Engineer: The target is an excisionase family DNA binding domain-containing protein from Bacteroidota.

Target sequence: MSSNIRIERVCQYCGTKFIAKTIVTRYCSHSCNRKAYKLEQRNKKIDYIRYAVRNIEELKYQSIGPPIYLTVKETSAILKCSTKMVYFLITTSRLKAINLSVRKTRINVLDLALIY

Starting minibinder: HHHYSQKERLIMIVQIIKALQKIAVIVPESEVEKEKNKVAKEFGISKKDVDKIYDLLENGRGTKAVKFISKILNQ

Predicted structure:
Amino acid sequence: MSSNIRIERVCQYCGTKFIAKTIVTRYCSHSCNRKAYKLEQRNKKIDYIRYAVRNIEELKYQSIGPPIYLTVKETSAILKCSTKMVYFLITTSRLKAINLSVRKTRINVLDLALIY
Amino acid sequence: HHHYSQKERLIMIVQIIKALQKIAVIVPESEVEKEKNKVAKEFGISKKDVDKIYDLLENGRGTKAVKFISKILNQ
């Protein structure tokens, strides 16, 4: 027979006071437990994305492998826009590009995340 | 279930490329598969997809690697 422990606690998800039957019970119900778990998983995913966003400049400077250059056509496919829009972004200085020769415009893949 | 913005998708493309290029350049061959598994877990993409991206990068097919990543992040 387990001991009959009755401790007033605050649900860690909804904030409602409840009577817990163990000293480790964190949630007032199975529903709040499940909701807390789903929220934790979502927050972990969001935190990873936020970390990646905040460190994009650092990662650009820490690139070790060979650069990957895209054509205007390839860039337009990745951005889901027209080649005319890619040239517009370049001419307005919102996307960096280099010209290897006349009509050979190239975009470094690392600069795609910096479009303002 | 969760939709990435255009900006978030572009950032993930860059992050995955950088992570796998680092493995290809500086990680000892005996540790490569362990590091690839970390990338799969970290970015929430399948190991099969990580293997394909890594192979494309190692064989100088960087443009195809970028296009493949863009495709899998759109789904």

Analyst: Every structure and every effect on binding here is a model's prediction, with nothing measured in an assay.

Engineer: What happens when the binder's first helix takes the mutation Val14 to Tyr?

Analyst: Computed binding goes down sharply. Val14 rests against the target's Leu110, whereas the mutant cannot be placed on the target with confidence. The ring may be too large for that spot, though there are no reliable contacts to confirm it. The starting design remains the running best.

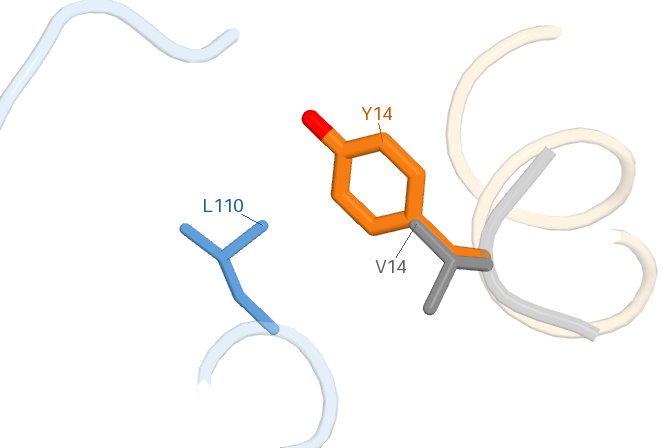
Val14 to Tyr is shown by target Leu110, with the old side chain gray, the new one orange and the target's residues blue. In every panel, a dashed line is a polar contact in that particular model; the discussion ignores those that don't recur across predictions.

Engineer: What about Leu10 to Ile, in the same helix?

Analyst: This is predicted to improve binding, and it becomes the running best. Ile10 keeps leucine's contacts with target Leu79 and Leu112 and adds Ile78 and Tyr116. Its different branching may suit this hydrophobic patch, but the binder also shifts, giving up some contact with target Ile49 and Ala52, so the effect may not be purely local.

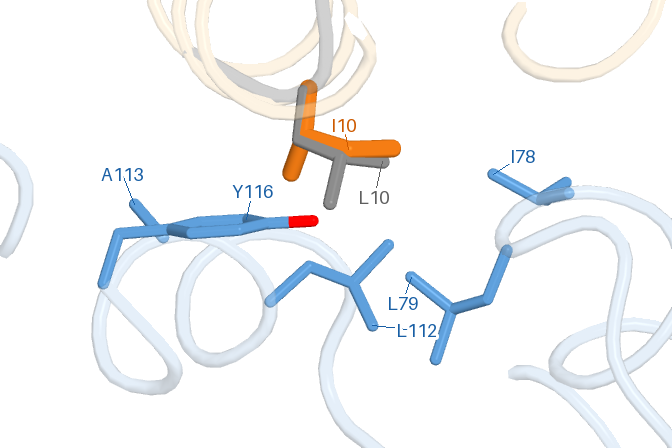
Leu10 to Ile is shown among target Ile78, Leu79, Leu112 and Tyr116.

Engineer: With Ile10 in place, what does Lys18 to Arg do?

Analyst: Computed binding stays about level. Both long, positive side chains reach from the first helix to the target's Leu110, and arginine adds no steady contact in this setting. The running best keeps lysine.

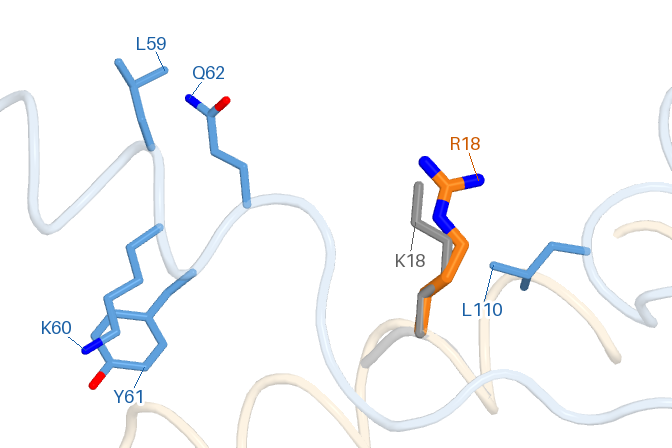
Lys18 to Arg appears near target Leu59, Gln62 and Leu110.

Engineer: And reversing a charge in the second helix, Glu42 to Arg?

Analyst: The mutant is about as likely to bind, by the model, and is not kept. Neither side chain has a lasting contact with the target, which probably explains why the charge matters so little.

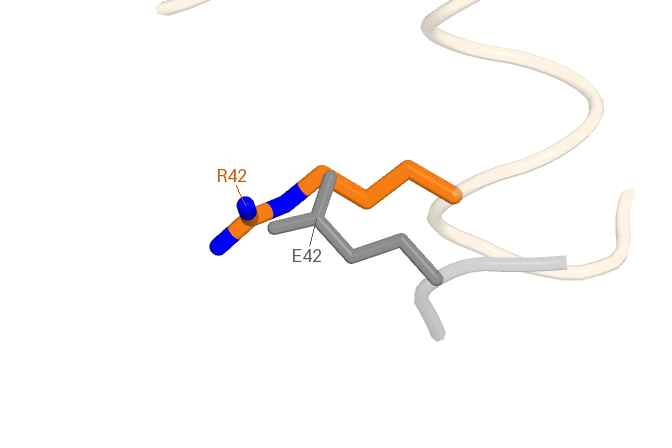
Glu42 to Arg is shown with no target residue close enough to draw.

Engineer: How do Arg9 to Lys, Val14 to Leu, Thr63 to Ser and Asn74 to Glu fare together?

Analyst: They are expected to reduce affinity, so none is carried forward. Glu74 forms a salt bridge with target Lys80, Lys9 keeps the hydrogen bond to target Ile78's backbone, and Ser63 stays marginal. Leu14 holds on to target Leu110 while trading Ala113 for Val109. However, the binder shifts: its Ile10 leaves target Leu79, and its Gln21 loses a hydrogen bond to target Pro66's backbone. Such losses may outweigh the gains, but no single mutation can be blamed.

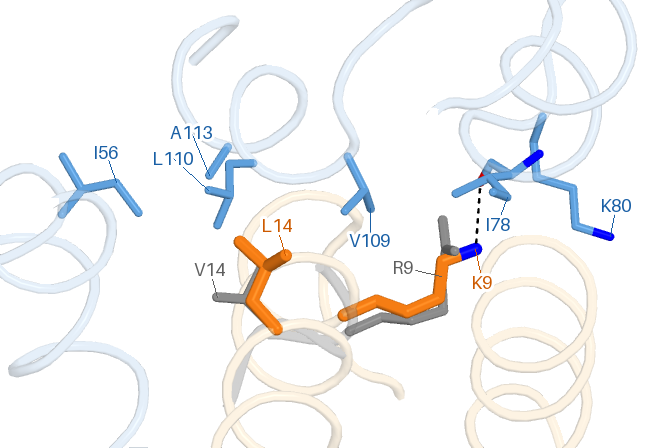
Val14 to Leu and Arg9 to Lys are shown with target Ile78, Lys80, Val109 and Leu110.

Engineer: What comes of Ile10 to Leu, Lys18 to Arg, Val66 to Ala and Lys67 to Leu?

Analyst: Computed binding goes up, and all four enter the running best. In a shifted pose, Arg18 now hydrogen bonds to the backbone of target Gln62 and Ile64, while lying against Ile64 and Leu110. Arginine's several donors suit an exposed loop backbone. In the fourth helix, Leu67 gives up lysine's salt bridge with target Glu74 but packs against both Glu74 and Ile78. Ala66 largely withdraws from valine's contacts, and Leu10 returns to target Leu79 and Leu112. Arg18 made no difference alone, so it may need the shifted pose, and the credit belongs to the set.

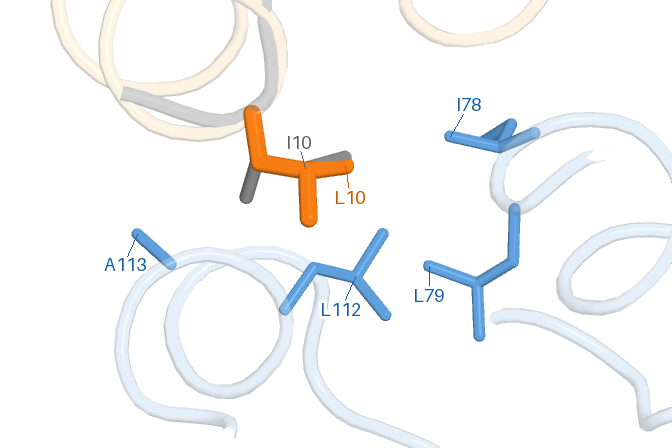
Ile10 to Leu is shown beside target Ile78, Leu79, Leu112 and Ala113.

Engineer: On that design, what is the effect of Lys22 to Tyr?

Analyst: It is predicted to impair binding, so lysine stays. This first-helix residue only grazes target Ile64, while tyrosine lies against Ile64 and Ile49. Elsewhere, binder Glu8 loses its salt bridge with target Lys45, and binder Ile11 loses target Ile49. The ring seems to win its contacts at the expense of existing ones.

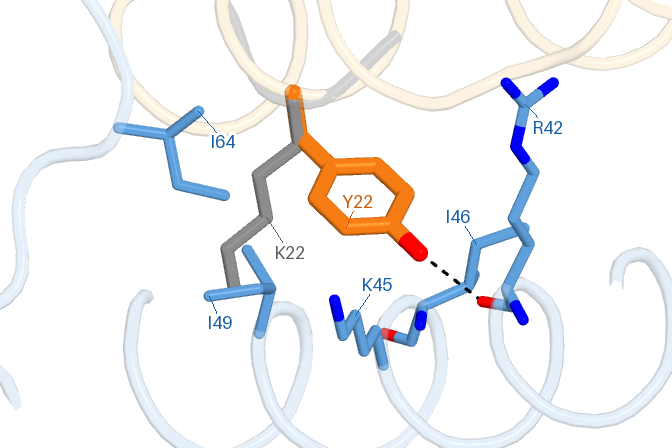
Lys22 to Tyr appears with target Lys45, Ile49 and Ile64.

Engineer: Suppose the mutant has Glu8 to Lys, Arg9 to Tyr, Arg18 to Leu and Asn74 to Trp?

Analyst: It is far less likely to bind, by the model, and is dropped. The binder sits differently, with Lys8, Tyr9 and Trp74 all lacking stable contacts. The salt bridge to target Lys45 is gone, as are the hydrogen bonds to the backbone of target Ile78, Gln62 and Ile64. Leu18 ends up around target Leu112 and Tyr116. Removing so many polar anchors at once plausibly costs the binder its orientation.

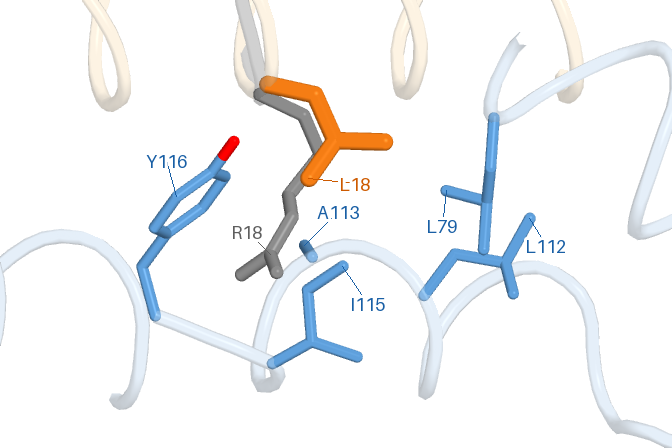
Arg18 to Leu is shown with target Leu112, Ala113, Ile115 and Tyr116.

Engineer: What about Arg18 to Ile alone?

Analyst: Computed binding goes down. Isoleucine touches target Leu59 and Leu110, but its side chain cannot make arginine's hydrogen bonds to the Gln62 and Ile64 backbone, and the pose moves. Hydrophobic contact alone appears insufficient here, and Arg18 stays.

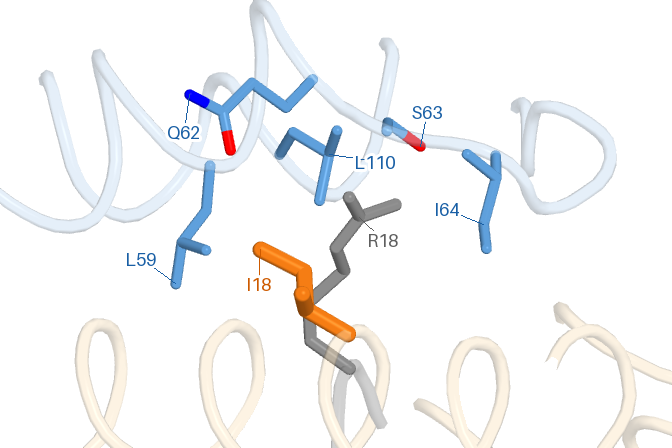
Arg18 to Ile is shown near target Leu59, Gln62, Ile64 and Leu110.

Engineer: How does Gln6 to Tyr do, early in the first helix?

Analyst: The mutation is expected to reduce affinity and is not adopted. Gln6 only brushes target Leu79, whereas tyrosine packs against it and hydrogen bonds to its backbone. Binder Leu67 does lose contact with target Glu74, but the contacts do not clearly explain the decline.

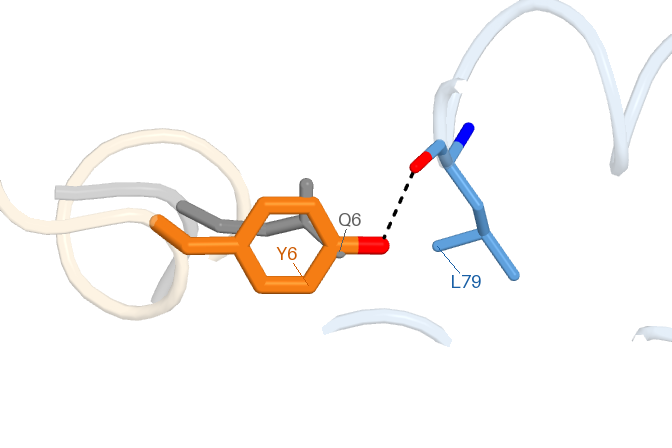
Gln6 to Tyr appears beside target Leu79.

Engineer: And Thr63 to Ala, in the fourth helix?

Analyst: By the model, this mutant is more likely to bind, and it becomes the running best. Threonine presses against target Leu70 and Glu74, while alanine hardly reaches them. No added contact explains the gain. Alanine may relieve crowding, or help through its stronger preference for helices.

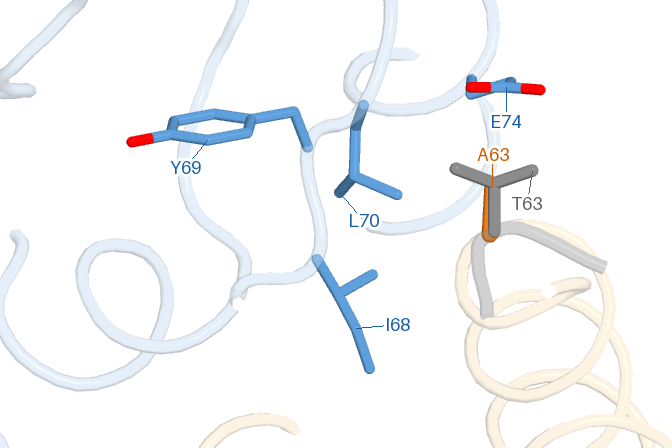
Thr63 to Ala is shown facing target Ile68, Tyr69, Leu70 and Glu74.

Engineer: From there, what follows from Gln6 to Val, Ala63 to Thr, Ala66 to Arg and Asn74 to Leu?

Analyst: Computed binding falls steeply, leaving the running best unchanged. Val6 loses the hydrogen bond to target Leu79's backbone, and Leu74 loses the one to target Lys80. The binder adopts another pose, with Thr63 by target Glu58 and Gln62 and Arg66 on target Leu59. Arginine may not fit where alanine sat, but its effect cannot be separated from the others.

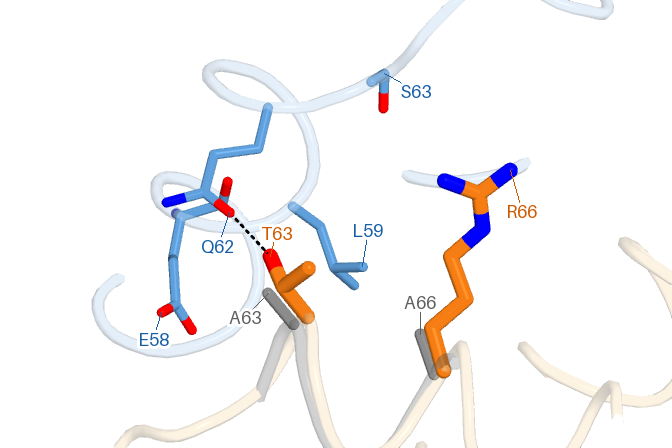
Ala63 to Thr and Ala66 to Arg are shown with target Glu58, Leu59 and Gln62.

Engineer: What does Leu67 to Lys do by itself?

Analyst: Restoring lysine is predicted to impair binding. Leucine covers target Glu74 and Ile78, whereas lysine touches only Ile78 and does not recover its earlier salt bridge with Glu74. Binder Arg18 also loses its packing against target Ile64. A hydrophobic side chain seems to suit this pose better, and Leu67 stays.

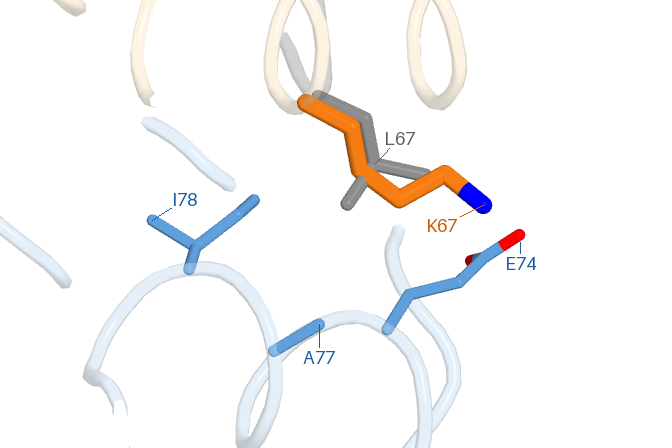
Leu67 to Lys appears next to target Glu74, Ala77 and Ile78.

Engineer: How about Arg9 to Ala, Val14 to Met, Gln15 to Tyr and Ala63 to Ser?

Analyst: Together they are expected to reduce affinity greatly, and none is kept. Some changes look harmless: Ala9 removes a positive charge near target Lys80, Met14 adds target Ala113, and Ser63 hydrogen bonds to target Glu74. But Tyr15 exchanges a hydrogen bond with target Tyr48 for contact with Leu59, and binder Arg18 loses its hold on target Ile64. Extra bulk in the first helix may be responsible, though this mutant does not isolate it.

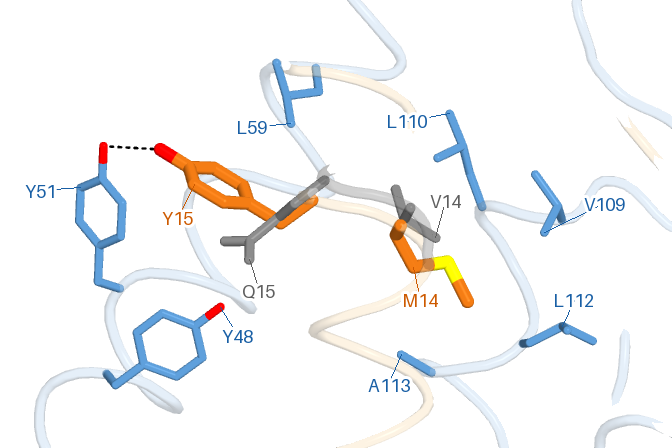
Val14 to Met and Gln15 to Tyr are shown among target Tyr48, Leu59, Leu110 and Ala113.

Engineer: What happens with Leu57 to Phe, in the third helix?

Analyst: Computed binding is essentially unchanged, so leucine stays. The ring settles against target Ile68, which leucine scarcely reaches, but binder Ile17 loses its contact with that same residue. One contact may simply replace the other.

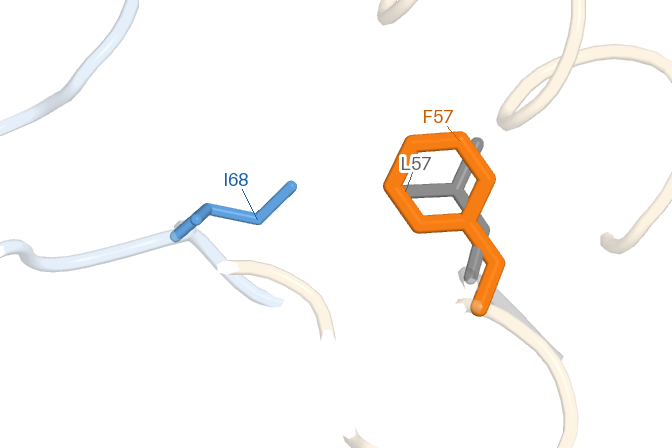
Leu57 to Phe is shown by target Ile68.

Engineer: And Arg9 to Tyr, Arg18 to Asp, Ala66 to Tyr and Leu67 to Tyr?

Analyst: That mutant is much less likely to bind, by the model, and is set aside. No trustworthy pose emerges, so any explanation is tentative. Aspartate cannot replace arginine's hydrogen bond to target Ile64's backbone, and two adjacent tyrosines may crowd the surface around target Ile78.

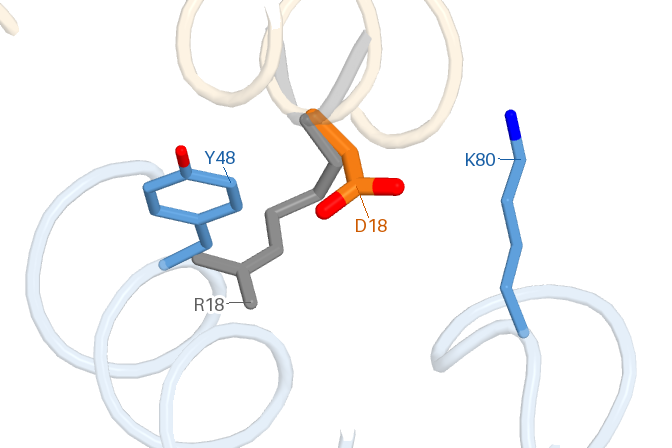
Arg18 to Asp is drawn with target Tyr48 and Lys80.

Engineer: What is the result of Ile17 to Thr, in the first helix?

Analyst: Affinity is expected to stay about the same. Isoleucine touches target Ile68 and Val109, and the smaller, more polar threonine keeps only Ile68. That suggests the Val109 contact contributes little. The running best retains Ile17.

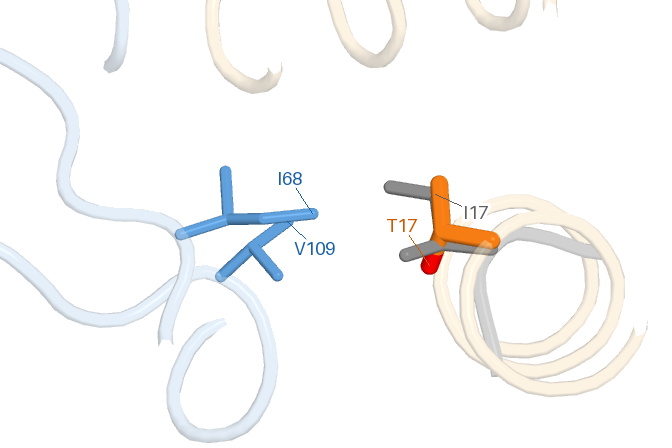
Ile17 to Thr appears with target Ile68 and Val109.

Engineer: And Gln21 to Ser, a turn further along?

Analyst: Computed binding goes down, so Gln21 stays. Glutamine hydrogen bonds to the backbone of target Pro66, while serine, apparently too short for that, only skims target Ile64. Binder Arg18 also loses its hydrogen bond and packing with Ile64, suggesting that the two long side chains hold this target loop together.

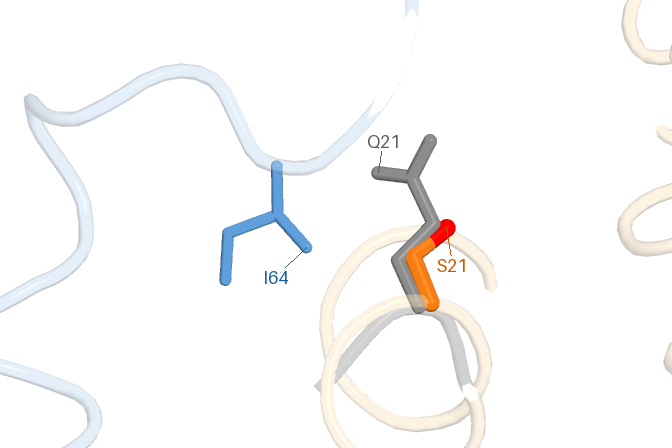
Gln21 to Ser is shown near target Ile64.

Engineer: Which design is best overall?

Analyst: The one carrying Lys18 to Arg, Thr63 to Ala, Val66 to Ala and Lys67 to Leu, with position 10 back at its original leucine. It is predicted to bind far better than the start, and its interface is modelled with confidence.

Its sequence is: HHHYSQKERLIMIVQIIRALQKIAVIVPESEVEKEKNKVAKEFGISKKDVDKIYDLLENGRGAKAALFISKILNQ

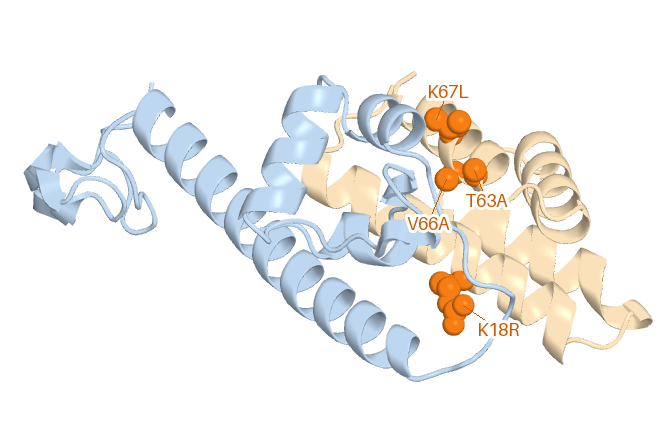
The whole complex is shown with the target pale blue, the binder pale orange and the side chains that differ from the start as orange spheres.

Engineer: So what does this target want from a binder?

Analyst: The predictions favor a first helix with modestly sized hydrophobic side chains along one face. Binder Leu10 meets target Leu79 and Leu112, and isoleucine also serves there. Binder Ile11 meets the target helix from Ile49 to Ile56, and binder Val14 meets target Ile56 and Leu110.

Around that strip, they favor long hydrogen bond donors that reach the target's backbone, especially Arg18 to target Ile64 and Gln21 to target Pro66. Binder Gln6 and Lys7 also bond to backbone, and Gln15 and Asn74 bond to target Tyr48 and Lys80, though their separate value is less certain. In the fourth helix, the preference is for alanine at 63 and leucine at 67, against target Glu74 and Ile78. Alanine at 66 is supported only in combination.

Binder positions 17, 42 and 57 tolerate the mutations tried. The predictions argue against tyrosine at 6, 14 or 22, a purely hydrophobic side chain at 18, and a short one at 21. They also caution against judging a mutation by its own new contacts, since these often come with losses elsewhere.